Target, a ferritin/DPS domain-containing protein from Bacteroidota: MKNVKSNEAVADLNAKEREIEQLQVLLANYQLYYQNLRNFHWNVGGSNFFQLHDKFEELYNDASDKVDEIAERILTLDGHPLGNFSDYVAISSIQEANSNCSGTEMVNQVIQSHNILIEKVKEVIVEANENGDEGTLDILPAYVSYFEKLNWMFKAYLR

Starting minibinder: MTLREYYERLREAFEKKREAKKIEDPEERERAVEEAREEFRETLKQLLEAKREHPGATDDDPLF

Modelled complex:
Amino acid sequence: MKNVKSNEAVADLNAKEREIEQLQVLLANYQLYYQNLRNFHWNVGGSNFFQLHDKFEELYNDASDKVDEIAERILTLDGHPLGNFSDYVAISSIQEANSNCSGTEMVNQVIQSHNILIEKVKEVIVEANENGDEGTLDILPAYVSYFEKLNWMFKAYLR
Amino acid sequence: MTLREYYERLREAFEKKREAKKIEDPEERERAVEEAREEFRETLKQLLEAKREHPGATDDDPLF
């Protein structure tokens, strides 16, 4: 056993653990977002069906790629990505969606999910900065701008 | 301790955060929100450790 020399060594270990923890939270939220978009894609109806059906599919395909990207960052940091739906449901701030609602309500839920995801991405960025994790910092800021643009477009749709 | 118990504790911490955000006094609200965040983080850390140590466990398996 090596002697713990300083609070800096303990703080560095805690910062890496916090980044992995925040990446797991982001992963769990992304998984709920991904499945909610598929649920909406399958179940949307009404006058805007074709538009929303196609847009929800576009979004869940993007989410699928980013789930994989987040999981691989966890692996790169020597973490073990959570793989069970029960884990995702328990950890995620985004809740399982009920698709017995209008396309307008589905869009409102997607906007709110984007706000949650932006918050969780920013929380990872804070930890990645503290760890000097340039690999994560090279990837995640683009997620924020992507969701901000989507929310502007969805708000325009809802007008 | 089981995975289900960790999931319940995460749910409880989440609800504490939601209730804490309703507190009117700004200083009390900030303190209560931070306490709930710390409970969530500590529980999440324990869940991750438990899953690493027991990779095949089901929700109701005793982990100790």

All structures and outcomes below are computational predictions, and none has been tested experimentally.

## Mutant 1: L44Y+L47M

With L44Y+L47M in the binder's second helix, predicted affinity falls sharply from that of the starting design, the first baseline. Binder L44 rests against target E21 and I91, while L47 only grazes target D87 and I91. The mutant cannot be placed reliably on the target. Tyrosine may be too bulky at position 44, but the two mutations are not separated.

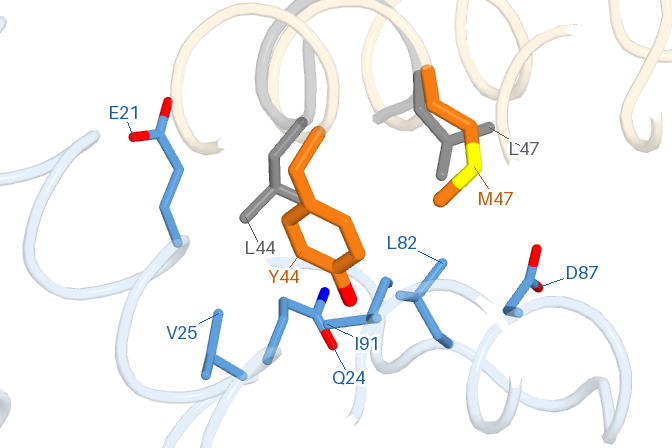
L44Y+L47M overlaid on the baseline pose near target E21, D87 and I91, with old side chains in gray, new ones in orange and target residues in blue. Dashes in these pictures mark polar contacts in a single prediction; the text follows the consensus of the predictions, so the two can differ.

## Mutant 2: Y7I+L47K

Predicted binding is much weaker with Y7I+L47K. In the binder's first helix, Y7 hydrogen-bonds to target S86 and D87 and also lies against A90. Isoleucine cannot form those bonds, and lysine brings a charge close to the target's hydrophobic I91. Either could explain why the binding mode becomes uncertain.

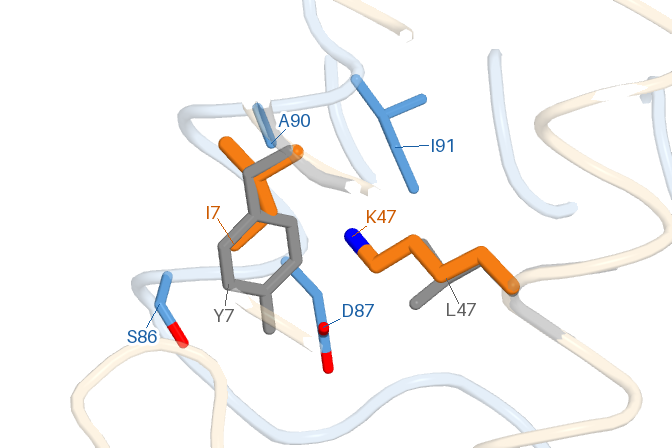
Y7I+L47K overlaid on the baseline pose, with target S86, D87, A90 and I91.

## Mutant 3: Y7R

Y7R raises predicted affinity. Arginine keeps the packing against target S86, D87 and A90 and the hydrogen bond to S86, and now meets D87 in a salt bridge, which probably suits this acidic residue better than a neutral hydroxyl. One helical turn away, binder R11 gains hydrogen bonds to the backbone of target V89 and A90, along with packing against A90. Y7R joins the baseline.

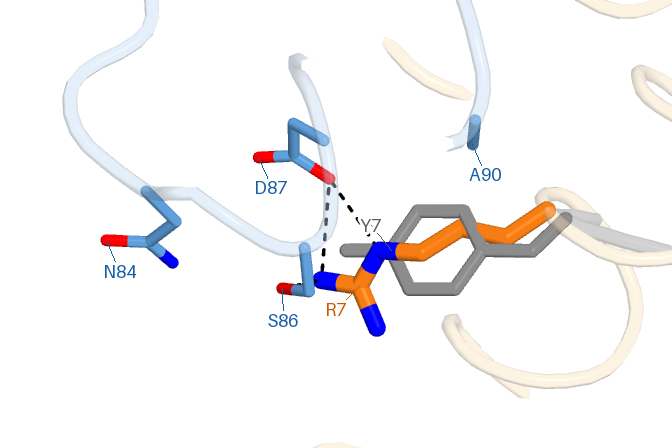
Y7R beside target N84, S86, D87 and A90.

## Mutant 4: F40W

F40W, in the second helix, is computed to be unfavorable. Binder F40 sits against target I91, and tryptophan keeps that contact while also reaching target V25. Binder K17 is also no longer close to the like-charged target K120. Both changes look helpful, so the contacts do not explain the loss.

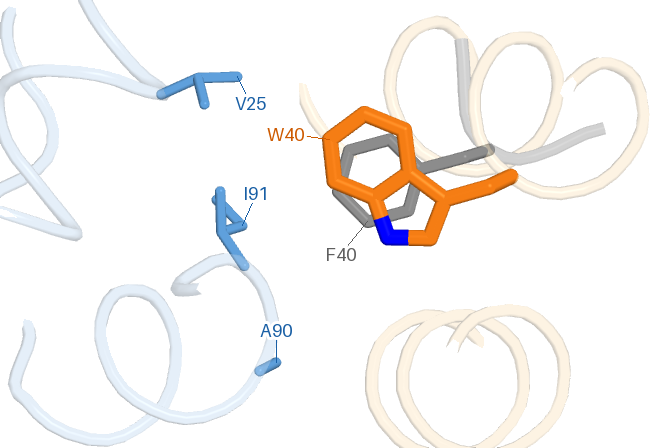
F40W with target V25, A90 and I91.

## Mutant 5: R11I

R11I, in the first helix, lowers predicted affinity steeply. Binder R11 donates hydrogen bonds to the target backbone at V89, A90 and S92, where a helix gives way to a loop. Carbonyls at the end of a helix often lack partners, and an isoleucine side chain cannot supply one. Losing these bonds plausibly explains why the mutant has no well-defined placement.

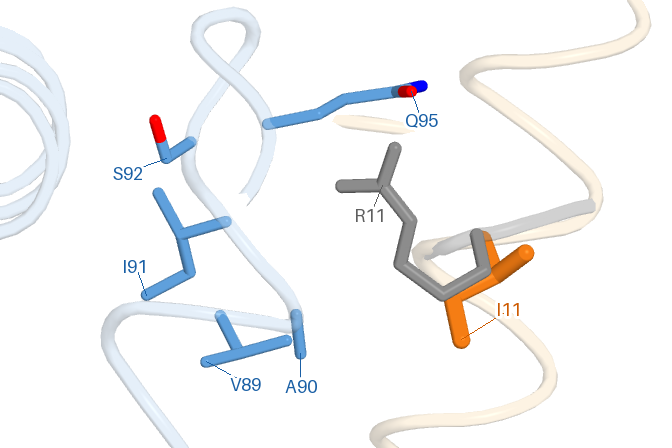
R11I near target V89, A90 and S92.

## Mutant 6: E15F

Predicted binding is essentially unchanged by E15F. Glutamate and phenylalanine alike only brush target Q95, which suggests that this first-helix position is peripheral. Binder R11 loses its hydrogen bond to target V89 at no evident cost. The baseline keeps E15.

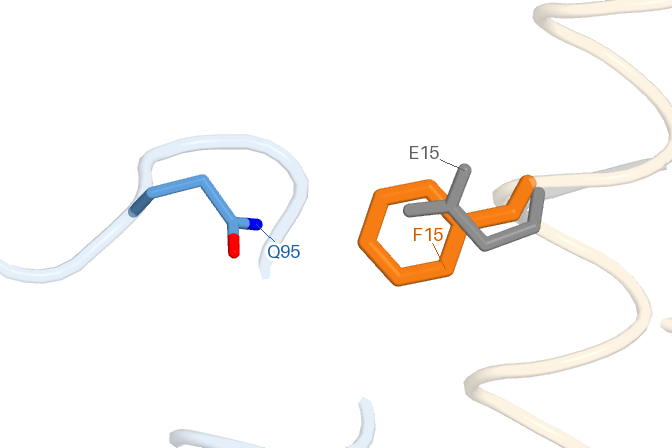
E15F next to target Q95.

## Mutant 7: F40D

F40D is computed to be strongly unfavorable. The ring that covers target I91 is replaced by a short, charged side chain, and no dependable complex emerges. Aspartate probably leaves this hydrophobic spot uncovered and is itself costly to remove from water.

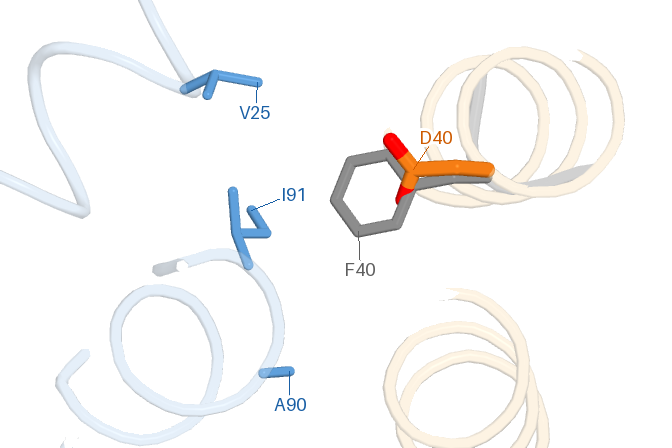
F40D overlaid on the baseline pose, with target V25, A90 and I91.

## Mutant 8: R11Y

With R11Y, predicted binding is far weaker. Tyrosine makes no lasting contact with the target, so the backbone hydrogen bonds to V89, A90 and S92 disappear. The binder shifts, and its R7 loses packing against target D87. A hydroxyl on a rigid ring seems unable to take over from arginine's flexible set of donors.

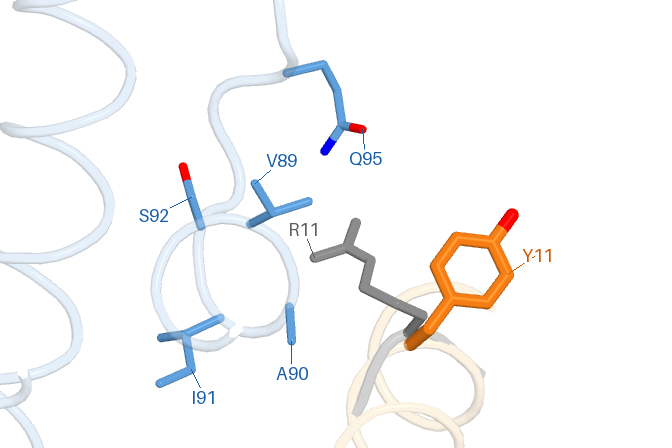
R11Y near target V89, A90, S92 and Q95.

## Mutant 9: R7M+R11K+E15D

Predicted affinity falls sharply for R7M+R11K+E15D, and the binder's position becomes uncertain. Methionine can form neither the salt bridge to target D87 nor arginine's hydrogen bond to S86. Lysine at position 11 may not reach the target backbone as arginine does, while position 15 has little contact to lose. The share of each mutation is unresolved.

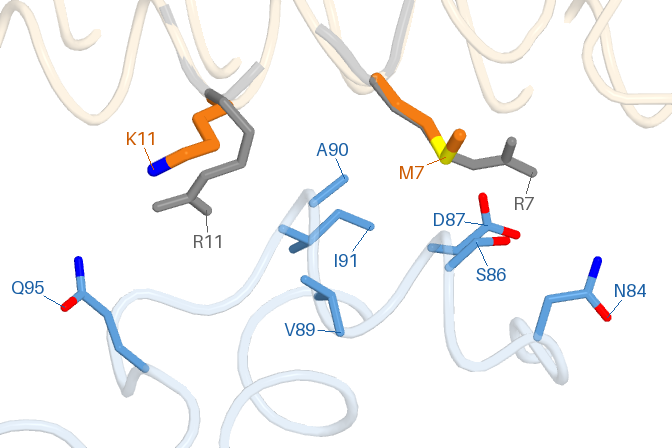
R7M+R11K overlaid on the baseline pose, with target S86, D87, V89 and A90.

## Mutant 10: K51A

K51A greatly weakens predicted binding. From the second helix, binder K51 lies along target L82 and D87 and forms a salt bridge with the latter. Alanine offers neither the long aliphatic stem nor the charge, which probably explains why the mutant finds no reliable placement.

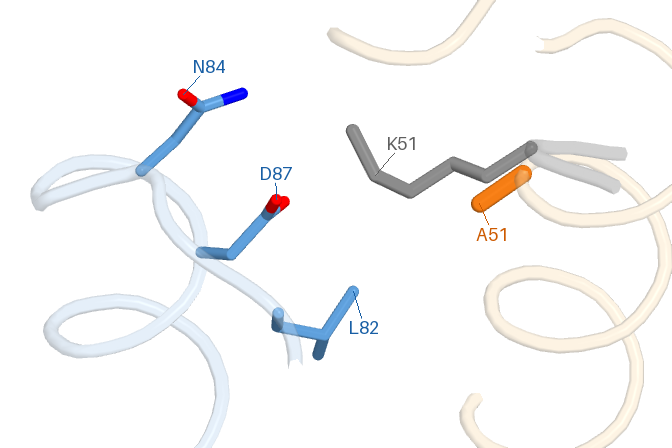
K51A with target L82, N84 and D87.

## Mutant 11: R11F+F40W

The pair R11F+F40W is computed to be highly unfavorable, with no clear binding mode. Phenylalanine removes the hydrogen bonds from binder R11 to the target backbone. F40W alone costs less on the same baseline, so the additional loss points to R11F.

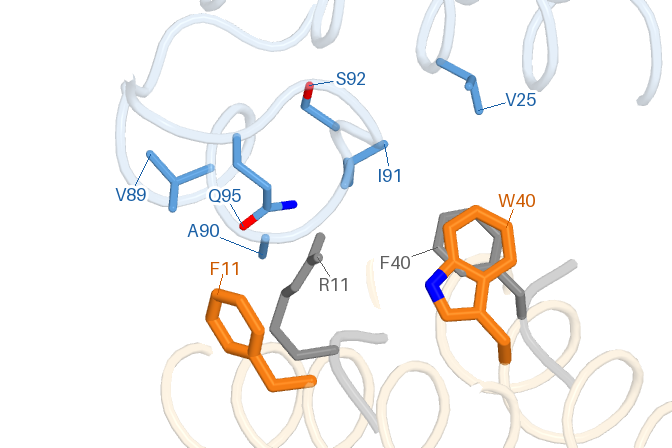
R11F+F40W among target V25, V89, A90, I91 and S92.

## Mutant 12: L44R

L44R causes a large fall in predicted affinity. Binder L44 contacts target E21 and I91, and although arginine might pair with the glutamate, the complex is no longer well defined. Together with mutant 1, this suggests that the space beside I91 suits a compact hydrophobic side chain.

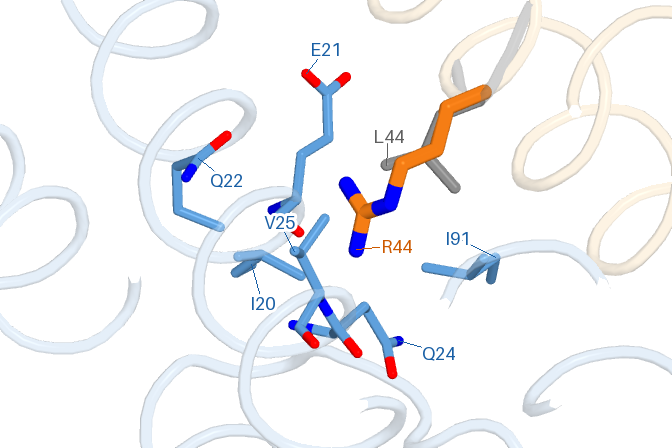
L44R overlaid on the baseline pose, with target E21, Q24, V25 and I91.

## Mutant 13: F14K

Predicted binding is stronger with F14K, in the first helix. Phenylalanine leans on target S93, whereas lysine hydrogen-bonds to the backbone of target V89, A90 and S92. Binder R11 gives up its bonds to V89 and A90 and its packing against A90. Lysine thus takes over the capping of the target helix, perhaps with better geometry, and its charge suits the partial negative charge of a helix C-terminus. F14K is carried forward.

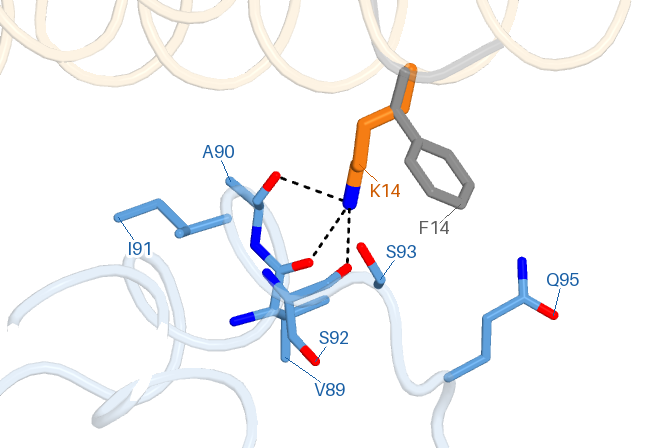
F14K beside target V89, A90, S92 and S93.

## Mutant 14: F40Y+L47V

For F40Y+L47V, predicted affinity falls markedly. Binder position 40 trades packing against target I91 for a hydrogen bond to its backbone, and valine loses the faint contacts of L47 with target D87 and I91. Binder R7 also loses its hydrogen bond to target S86. The new bond apparently fails to repay these losses, though neither mutation is tested alone.

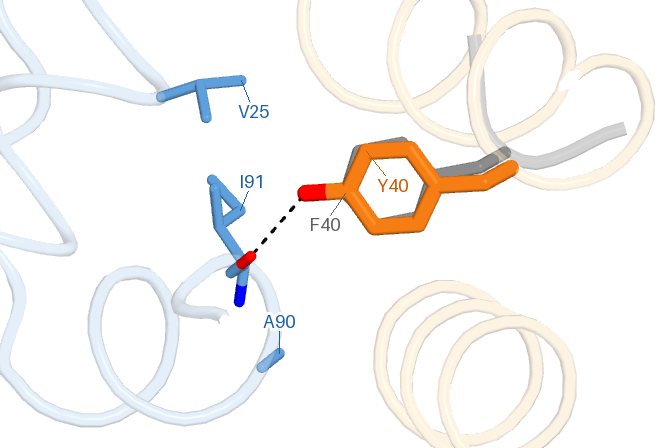
F40Y with target V25, A90 and I91.

## Mutant 15: K45R

K45R leaves predicted affinity about level. In this baseline, binder K45 on the second helix only skims target E17 and E21, whereas arginine forms salt bridges with both and rests against E21. The added contacts bring no clear benefit, possibly because water competes for these charges. The baseline is unchanged.

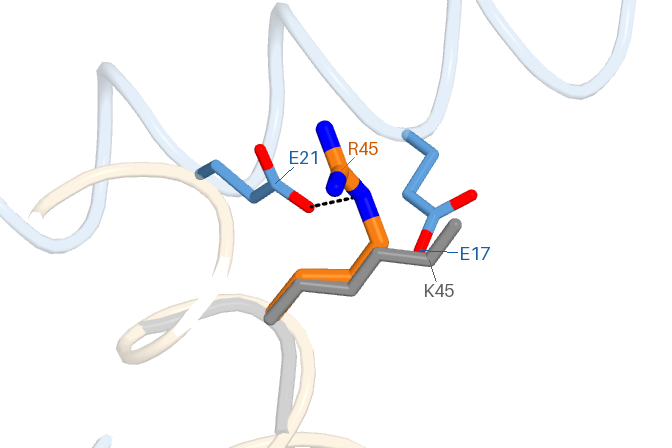
K45R facing target E17 and E21.

## Mutant 16: K45R+L48V+K51Y

K45R+L48V+K51Y weakens predicted binding. Binder L48 nestles against target E21, Q24 and L82, but the shorter valine hardly reaches Q24 and L82. Y51 keeps the packing against target L82 and D87, replacing the salt bridge with hydrogen bonds to N84 and D87. R45 touches target E17 and E21 without forming salt bridges. Since K45R alone is neutral, the cost probably lies with L48V, K51Y or both.

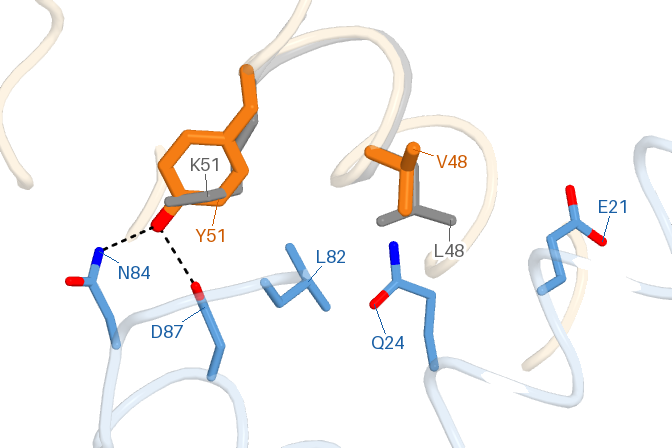
L48V+K51Y with target E21, Q24, L82, N84 and D87.

## Mutant 17: R11I+E49R

R11I+E49R is computed to be favorable. Binder R11 now makes only marginal contact with target A90, and isoleucine settles against that residue. The contrast with mutant 5 probably arises because K14 now supplies the backbone hydrogen bonds. In the second helix, E49R removes a negative charge near target E17, although arginine makes no persistent contact. Either mutation may account for the gain, and both enter the baseline.

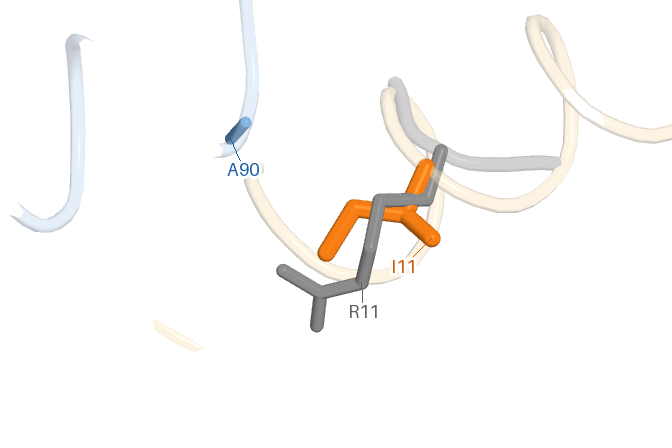
R11I beside target A90.

## Mutant 18: R37E+K45R+F64Y

Predicted affinity rises with R37E+K45R+F64Y. Binder R45 lies against target E21 and forms a salt bridge with it, where lysine made only glancing contact. Position 37 in the second helix and position 64 in the terminal loop have no sustained target contact before or after. K45R alone was neutral on an earlier baseline, so the contacts do not fully explain the gain. All three mutations are kept.

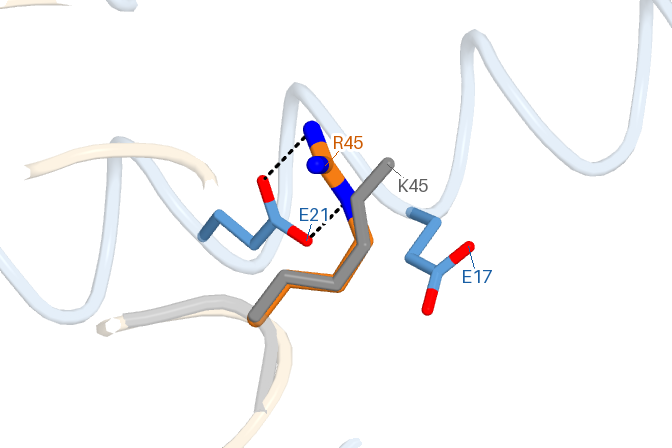
K45R with target E17 and E21.

## Mutant 19: L10F+R45Y+K51Q

With L10F+R45Y+K51Q, predicted binding is much weaker, and the binder has no trustworthy placement. The mutations remove the charges that pair with target E21 and D87, and put a larger ring where binder L10 meets target A90. Lost salt bridges and crowding are both plausible causes, and this mutant cannot distinguish them.

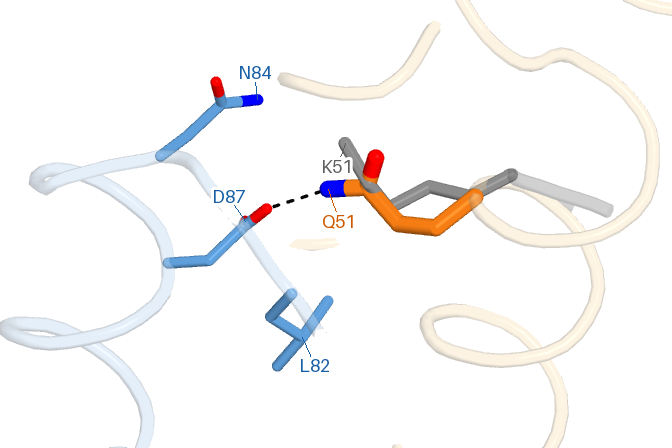
K51Q near target L82, N84 and D87.

## Final design

The best design is mutant 18, which carries Y7R+R11I+F14K+R37E+K45R+E49R+F64Y relative to the start. Its predicted binding is much stronger than that of the starting design, and its interface is modelled with confidence.

Final sequence: MTLREYRERLIEAKEKKREAKKIEDPEERERAVEEAEEEFRETLRQLLRAKREHPGATDDDPLY

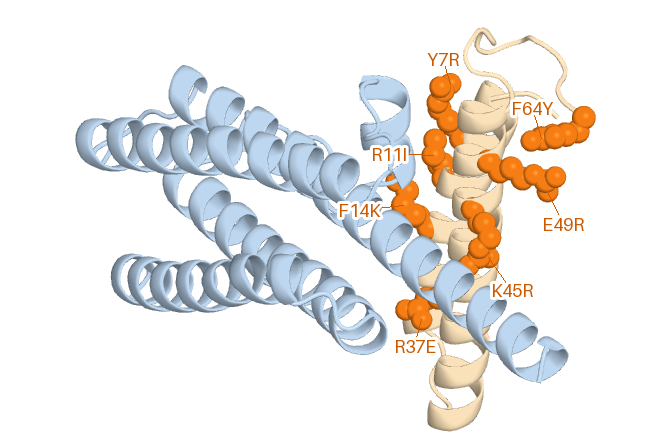
The final complex, with the target in pale blue, the binder in pale orange and side chains that differ from the start as orange spheres.

## What the target favors

The predictions favor long, positively charged side chains at binder positions 7 and 51, where arginine and lysine both pair with target D87 while packing against its neighbors. They also favor a cationic hydrogen-bond donor at the backbone of target V89, A90 and S92. Binder R11 can fill this role, but designs with K14 fare better, and with K14 present, position 11 can hold an isoleucine that joins L10 against target A90.

On the binder's second helix, the preferred surface is hydrophobic and closely fitted, with F40 and L44 against target I91, and L48 against target E21, Q24 and L82. Arginines at binder positions 45 and 49 are compatible with the acidic patch of target E17 and E21, although neither shows a benefit in isolation.

The predictions argue against removing the backbone donor without a replacement, shortening binder K51 to alanine, placing aspartate at position 40 or arginine at position 44, and enlarging F40 to tryptophan. Combinations that remove the charge at position 7 or 51, or that alter L47 or L48, are also computed to be unfavorable.